Nanobody variants against a protein-L-isoaspartate O-methyltransferase

This site on the protein-L-isoaspartate O-methyltransferase from Spirochaetota mixes nonpolar side chains with acidic and basic ones, spread over helices, strands and loops. A binder has to cover the greasy parts while giving a partner to any polar group it takes out of water. The binder here is a 120-residue nanobody (VHH). All structures and effects on binding come from a computer model's assessment of the interface, and none is measured.

Target sequence: MIDEIKKKEIMESLRERMIKEHLIGRDITDRNVLKAMNEIPRELFIPEKYLIDAYGDHPLPIGHGQTISQPYIVALMTQLAELTGDEKVLEIGCGSGYQAAILSKLASKVYTIERIEALAKRARSTLDSLRISNVEVIHGDGYNGHEKEAPFDAIILTAAPETIPQKLLSQLNNNGRLIAPVGDSIQELVKITRSGNQFHRETITYVRFVPMLKGAINN

Starting nanobody: QVQLQESGGGLVQPGGSLRLSCAASGLTSSDITTSWYRQAPGKERELVATTSSSSGLNQYADSVKGRFTISRDNAKNTVSLQMNSLKPEDTAVYYCNLVEPEFESYGTYWGQGTQVTVSS

The predicted pose of the binder on its target:
Amino acid sequence: MIDEIKKKEIMESLRERMIKEHLIGRDITDRNVLKAMNEIPRELFIPEKYLIDAYGDHPLPIGHGQTISQPYIVALMTQLAELTGDEKVLEIGCGSGYQAAILSKLASKVYTIERIEALAKRARSTLDSLRISNVEVIHGDGYNGHEKEAPFDAIILTAAPETIPQKLLSQLNNNGRLIAPVGDSIQELVKITRSGNQFHRETITYVRFVPMLKGAINN
Amino acid sequence: QVQLQESGGGLVQPGGSLRLSCAASGLTSSDITTSWYRQAPGKERELVATTSSSSGLNQYADSVKGRFTISRDNAKNTVSLQMNSLKPEDTAVYYCNLVEPEFESYGTYWGQGTQVTVSS
């Protein structure tokens, strides 16, 4: 195992490389997003056995059939949400908690829903270890959104429904943005912006996410 | 399509050595992670060693640290596992696993396995 001082220095170096090569080197230009990606230690959100690959530009397994998303995709979805600092944000599919941690640097409040109880508990523990206090992790069914705290200025889905749930669209604030992968075998990353009772949809790129499943799992 | 071929397994006495090899074909990226896993009868598949081209680092399970060495030959697209000071507990089917980035996703591939038997 890499000793703790060398481990910290190596991870910081790999994080800087991720920023330069996989974010700036592509189409991530929002300086606040880049700053957040540089501040949040991705290695704390993954199993130790994958440590040396923490900053590779691909997803990693986190258990329970779930993954931590590719760094580029996390940054892109965050950039598309157009956060300015005052937003209330809903995430569907907390997973490791990494996307929520990034959002926490860019929004006033983050609510994140995780259907798998073990992952929800682990994500809360990781966020607490980083002293991130503006994220609420909720064990529940993501298809219902979080009506109690609606409306949201941005909604981010980190799992792909076959079609965008109407309940989530109804929970968007005026001018709110929903960023989601959509589809089954072929998935598109879409951005939906609410204007009054109208919704404008734009296709961003092709993606591959885990499917968004109904219900909640107690484990 | 990525294909993996393991080789180098066999029967060896305790304290002996074996060198496993995993040859990859069909790669579309140089940013790959290759791992060795093993599965003993009646047990869960466990991670043994990993080499990452993106970080340039290697990582080992505690049970094999100091005895096993993973190495990469990029010219041949081959990853090897040198296994020294073998113990009966190392008896398992050893599998090569490769992860490579793909457009907006990733691919994960497994070999068919090679048997390592350490018998006294």

Residues are numbered sequentially along each chain, without an antibody scheme. At the start, the nanobody's CDR2 gathers around target I52, its CDR1 meets target D53, and its CDR3 lies against target P59. Each step mutates the reference, meaning the best design so far, and is compared with it.

1. T33S removes a methyl group from a CDR1 threonine that hydrogen-bonds to target D53 and rests against it. The predicted effect on binding is favorable, and the variant becomes the reference. Serine keeps the hydrogen bond without the packing, and binder S54 gains a hydrogen bond to target H58. The hydroxyl appears to be the useful part, and a smaller residue may let the neighboring loop settle more comfortably.

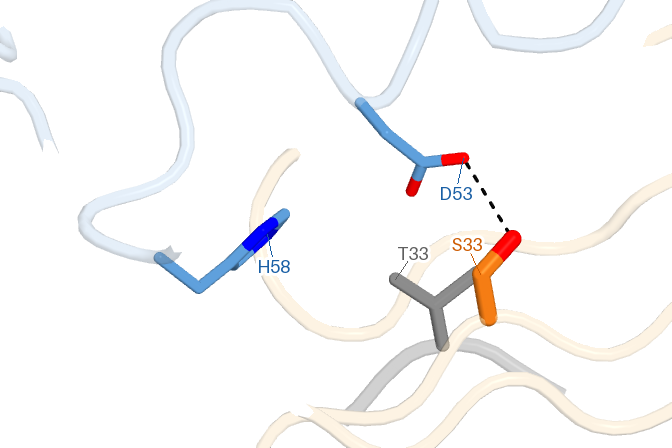
T33S beside target D53 and H58, with the old side chain in gray, the new one in orange and target residues in blue. The close-ups each come from a single predicted structure, whose polar contacts are dashed; the text follows the consensus of the predictions, so the two can differ.

2. E102T/F103R changes two CDR3 residues: a glutamate that forms a salt bridge with target R208, and a phenylalanine that lies against target V207 and R208. Relative to the reference, the pair is predicted to bind worse, and it is dropped. T102 only grazes target P59, R103 retains just the R208 contact, and binder E104 loses its packing against target S69 and its hydrogen bond to the Q70 backbone. Removing an acid and adding a base next to a target arginine is a plausible cost, though this step cannot separate the two.

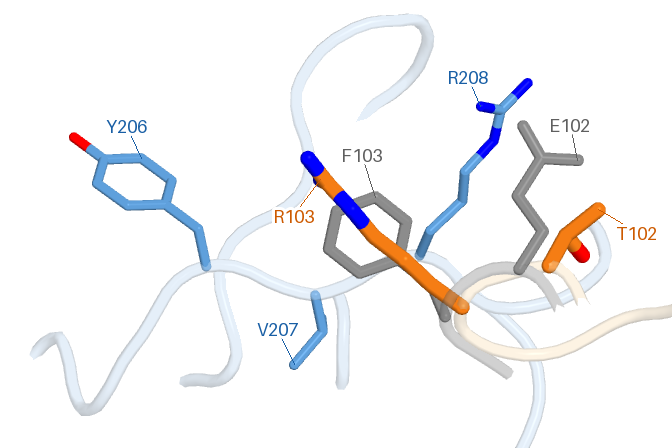
E102T/F103R with target Y206, V207 and R208.

3. F103R alone replaces the ring that contacts target V207 and R208, leaving binder E102 in place. In the model this variant underperforms the reference and is set aside. The arginine touches R208 but not V207, and binder E104 lets go of target S69. A new hydrogen bond from binder D62 to the backbone of target M1 evidently does not compensate. In this pose, the mutation probably trades nonpolar contact for an unwelcome positive charge.

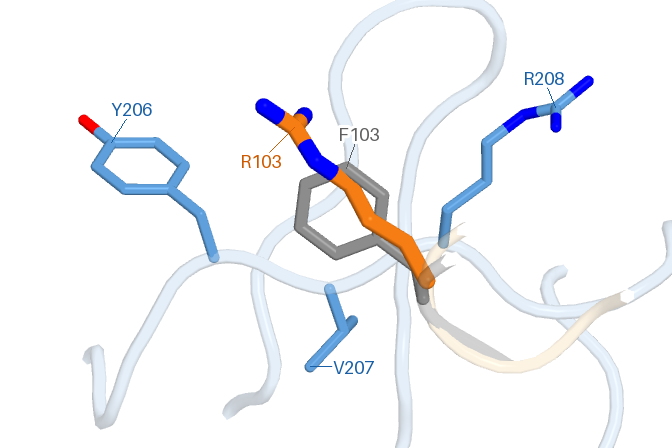
F103R with target Y206, V207 and R208.

4. S54G strips the side chain from a CDR2 serine that hydrogen-bonds to target H58 and, through its backbone, to target R17. The mutation makes predicted binding much weaker, so the serine stays. The model finds no reliable placement for the nanobody, which leaves no new contacts to read. In this reference, the bond to H58 may help to steady a loop that glycine would make more flexible.

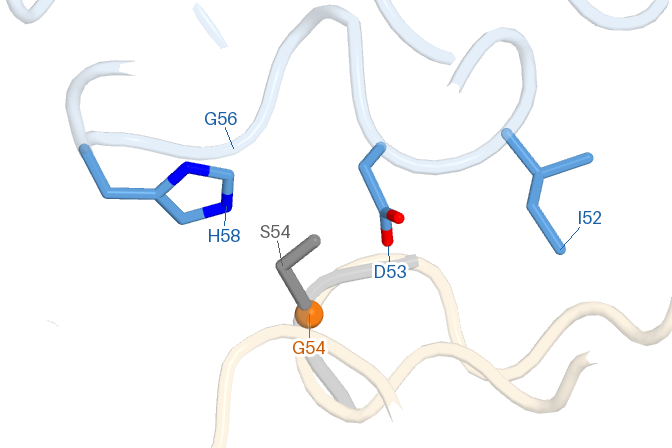
S54G near target I52, D53, G56 and H58.

5. S54Y puts a large aromatic residue in place of the same serine, the partner of target R17 and H58. According to the prediction, the variant binds far worse than the reference, and it is not kept. Tyrosine preserves the backbone bond to R17 and lies against target R17, H22, Y55 and G56. However, the H58 bond is gone, and binder E104 loses hold of target S69. The added surface seems not to repay the lost polar contacts.

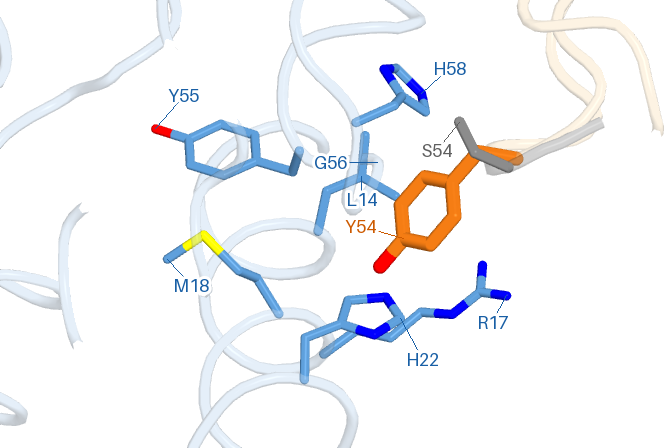
S54Y among target R17, H22, Y55, G56 and H58.

6. E104A truncates a CDR3 glutamate that hydrogen-bonds to target S69 and the Q70 backbone, uses its own backbone to bond with target T67 and R208, and nestles against target S69, I73, R208 and F209. With E104A in place, computed binding falls sharply, and the reference stands. Alanine merely brushes target G65, F209 and V210, while binder V99 picks up target Y50. The glutamate probably anchors this arrangement of CDR3 through bonds that a methyl group cannot make.

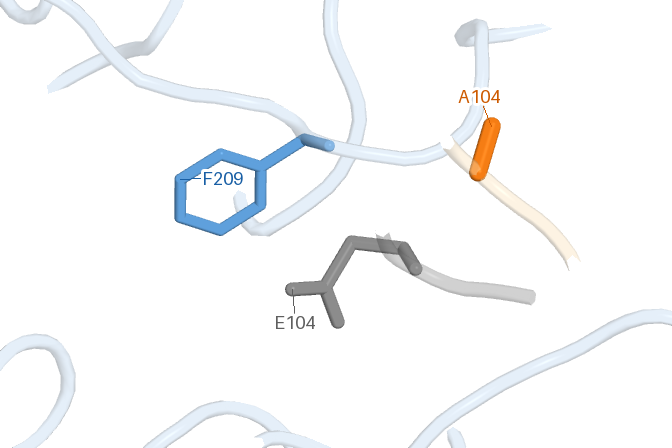
E104A near target F209, with the old binder laid onto the new pose.

7. L57E/P101S replaces a CDR2 leucine touching target I52 and a CDR3 proline touching target H58. The computed effect on binding is unfavorable, and neither mutation is carried forward. E57 lies against target I10 and I52, and S101 contacts target P59 instead of H58. A carboxylate is a poor match for isoleucines, and losing proline may loosen CDR3, so either change could be responsible.

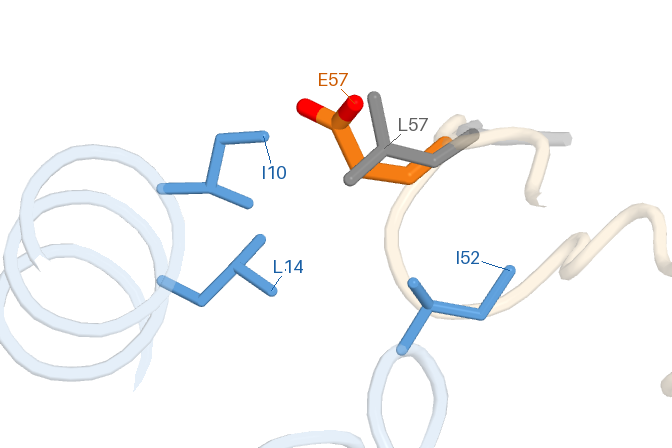
L57E beside target I10, L14 and I52.

8. P101W/E102T exchanges the proline on target H58 for tryptophan and removes the glutamate paired with target R208. Relative to the reference, the variant is expected to bind better, and both mutations are kept. W101 spreads across target Y50, D53, H58, L60 and P61, while T102 only skims target D57, H58 and P59. Binder L57 also reaches target I10. Several contacts lapse: binder S54 with target H58, binder F103 with target R208, and the backbone bond of binder E104 with target T67. The broad indole contact is a plausible source of the gain, but tryptophan is not introduced alone here.

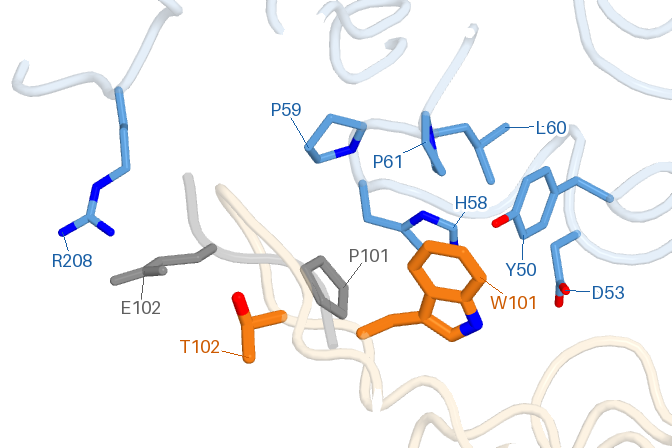
P101W/E102T with target Y50, D53, H58, P59, L60, P61 and R208.

9. W101K substitutes a flexible cation for the indole that covers target Y50, D53, H58, L60 and P61. Its modelled binding falls far short of the reference, so tryptophan stays. Lysine forms a salt bridge with D53 but packs only against H58. This patch seems to reward broad, flat coverage more than an ion pair, whose partners must both shed water.

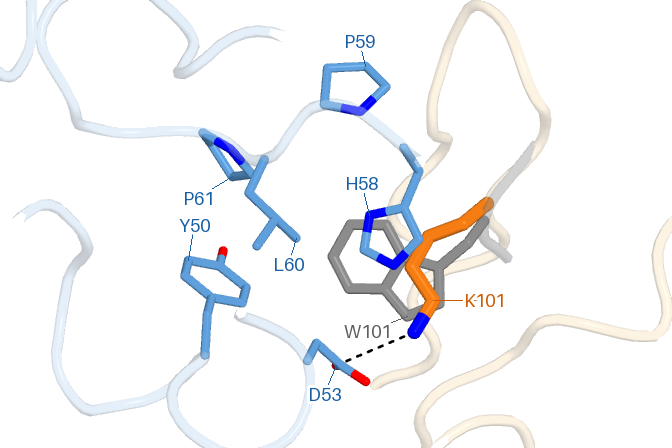
W101K with target Y50, D53, H58, P59, L60 and P61.

10. S33Q lengthens the CDR1 residue that hydrogen-bonds to target D53. The mutation weakens predicted binding and is discarded. Glutamine bonds to the backbone of target K49 instead. Binder S54 and W101 now hydrogen-bond to D53, but binder D31 also comes close to that acid. The longer side chain probably overshoots its original partner, and repulsion between the carboxylates may add to the cost.

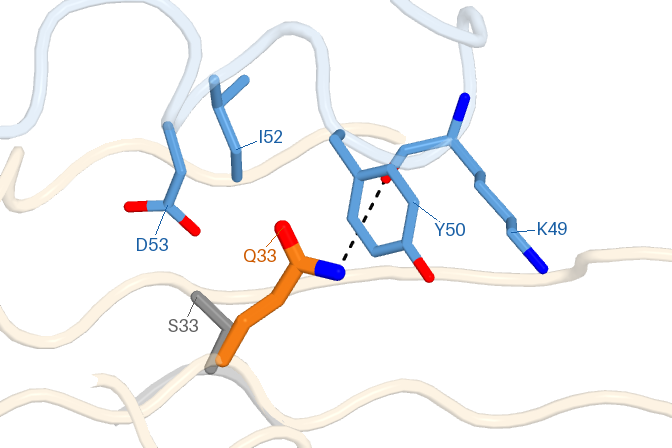
S33Q near target K49, Y50, I52 and D53.

11. Y106L replaces a CDR3 tyrosine that now rests on target P61 and T67. The model has this variant binding far worse than the reference, and tyrosine is retained. No trustworthy pose emerges, so the explanation is tentative. Aromatic rings often stack well on proline, and a shorter, branched leucine may be unable to cover the same surface.

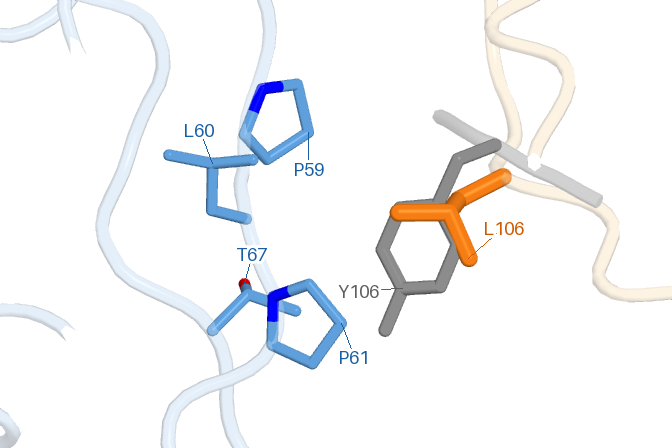
Y106L with target P59, L60, P61 and T67.

12. L57Y enlarges the CDR2 leucine that contacts target I10 and I52. With L57Y in place, predicted binding stays about level, and the reference keeps its leucine. Tyrosine holds both contacts and adds target L14, while binder F103 comes to rest on target D57. This nonpolar patch apparently accepts either side chain, with no clear return on the extra contact.

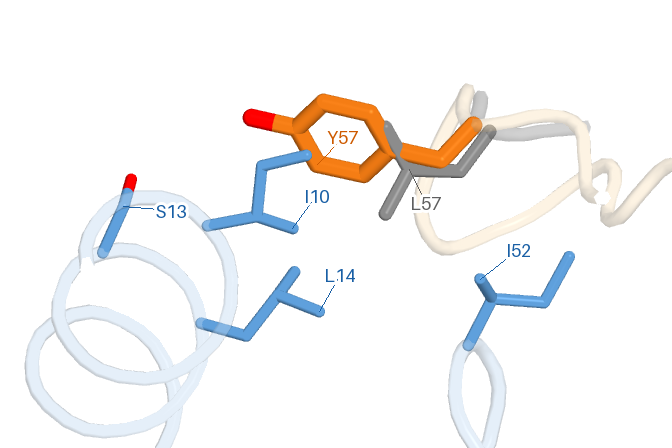
L57Y beside target I10, S13, L14 and I52.

13. S54G/F103R changes a serine whose backbone bonds to target R17 and a phenylalanine now in only glancing contact with target D57, H58, P59 and Q70. The predicted effect on binding is favorable, and the double mutant becomes the reference. G54 keeps the R17 bond, R103 forms a salt bridge with target D57 despite the nearby positive charge of target R26, and binder Q59 gains contact with target M1. Each mutation was unfavorable alone, before P101W/E102T. Since then the serine has lost its H58 bond and the phenylalanine has left R208, so glycine may cost less and arginine has an acid within reach. Their separate contributions are unknown.

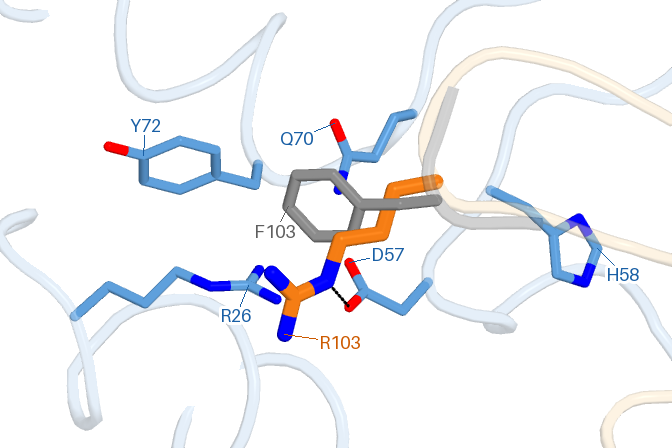
F103R with target R26, D57, H58, Q70 and Y72.

14. Q59T/R103L shortens a CDR2 glutamine that touches target M1 and I52 and bonds to the backbone of target E48, and removes the arginine paired with target D57. Relative to the reference, the variant is predicted to bind much worse, and it is rejected. T59 keeps only I52, L103 leans on D57 with no charge to offer, and binder D62 loses its bond to the M1 backbone. Both positions give up polar interactions, and either loss could explain the drop.

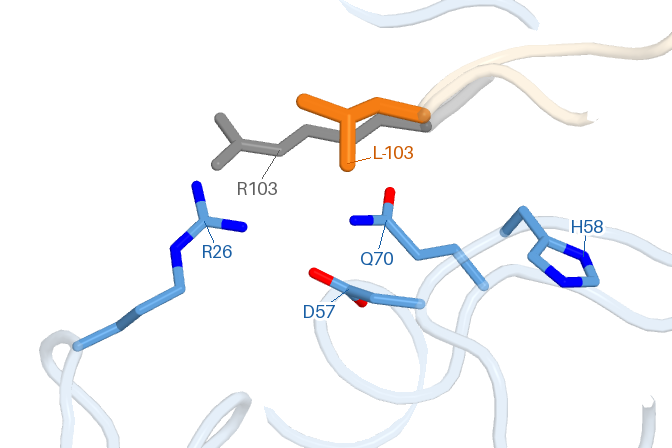
R103L with target R26, D57, H58 and Q70.

15. W101Q/E104V replaces the tryptophan on target Y50, D53, H58, L60 and P61, along with a glutamate that by now scarcely reaches target P59 and R208. In the model the variant underperforms the reference by a wide margin and is not kept. The complex cannot be placed with confidence. Loss of the indole would fit step 9, although valine might also disturb the shape of CDR3.

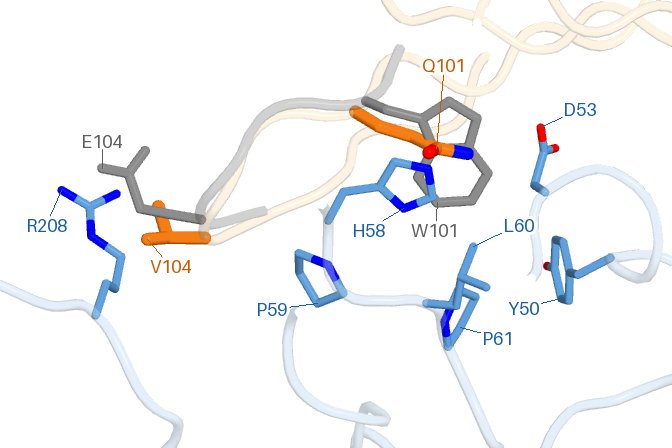
W101Q/E104V with target Y50, D53, H58, P59, L60, P61 and R208.

16. S33N puts an amide in place of the hydroxyl that bonds to target D53. The mutation makes computed binding weaker, so serine remains. Asparagine still hydrogen-bonds to D53 and also presses against it, as threonine did. The contacts alone do not explain the loss, but all three larger residues compared singly with serine trail it, which suggests that room is limited.

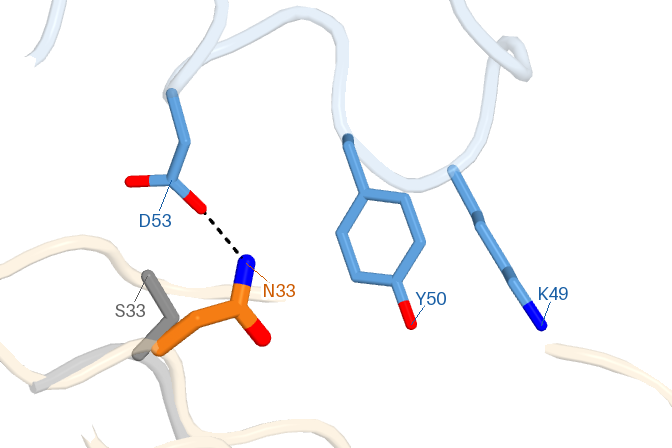
S33N near target K49, Y50 and D53.

17. S33K/S55E places charges on two binder serines: S33, bonded to target D53, and S55, which touches target L14 and bonds to the backbone of target I52. According to the prediction, the variant binds far worse than the reference, which is unchanged. There is no dependable pose to inspect. Lysine may be too long to use the neighboring acid, and glutamate cannot donate a hydrogen bond as serine can, but neither effect is isolated.

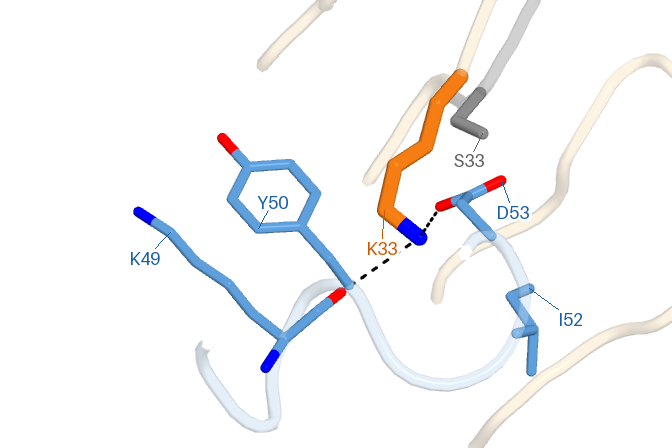
S33K near target K49, Y50, I52 and D53.

The best design is the reference from step 13, carrying T33S/S54G/P101W/E102T/F103R. It is predicted to bind far better than the start, and its interface is modelled with confidence.

Final nanobody: QVQLQESGGGLVQPGGSLRLSCAASGLTSSDISTSWYRQAPGKERELVATTSSGSGLNQYADSVKGRFTISRDNAKNTVSLQMNSLKPEDTAVYYCNLVEWTRESYGTYWGQGTQVTVSS

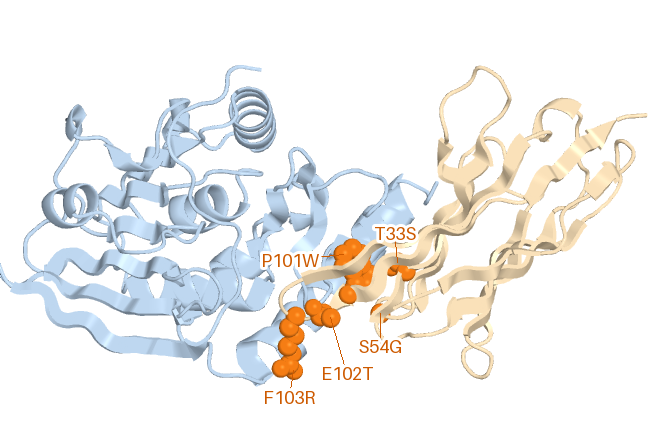
The whole final complex, with the target in pale blue, the binder in pale orange and the side chains that differ from the start as orange spheres.

Against this target, the predictions favor aromatic coverage from CDR3: tryptophan at binder position 101 over target Y50, D53, H58, L60 and P61, and tyrosine at 106 against target P61 and T67. They also favor a small hydroxyl at binder position 33, which shares target D53 with binder S52. Around target I52, the preferred design keeps binder T50, the hydrogen bonds from binder S55 and Q59 to the target backbone, and a hydrophobic residue at 57, where leucine and tyrosine do about equally well.

Other preferences depend on how CDR3 sits. Binder G54 and R103 are favored as a pair once W101 and T102 are present and the arginine can reach target D57. In the earlier arrangement, the model prefers binder S54 and F103 and relies heavily on E104. The predictions argue against anything larger than serine at binder position 33, against giving up the rings at 101 and 106, and against adding a charge simply because an opposite one lies nearby, when doing so sacrifices broad packing.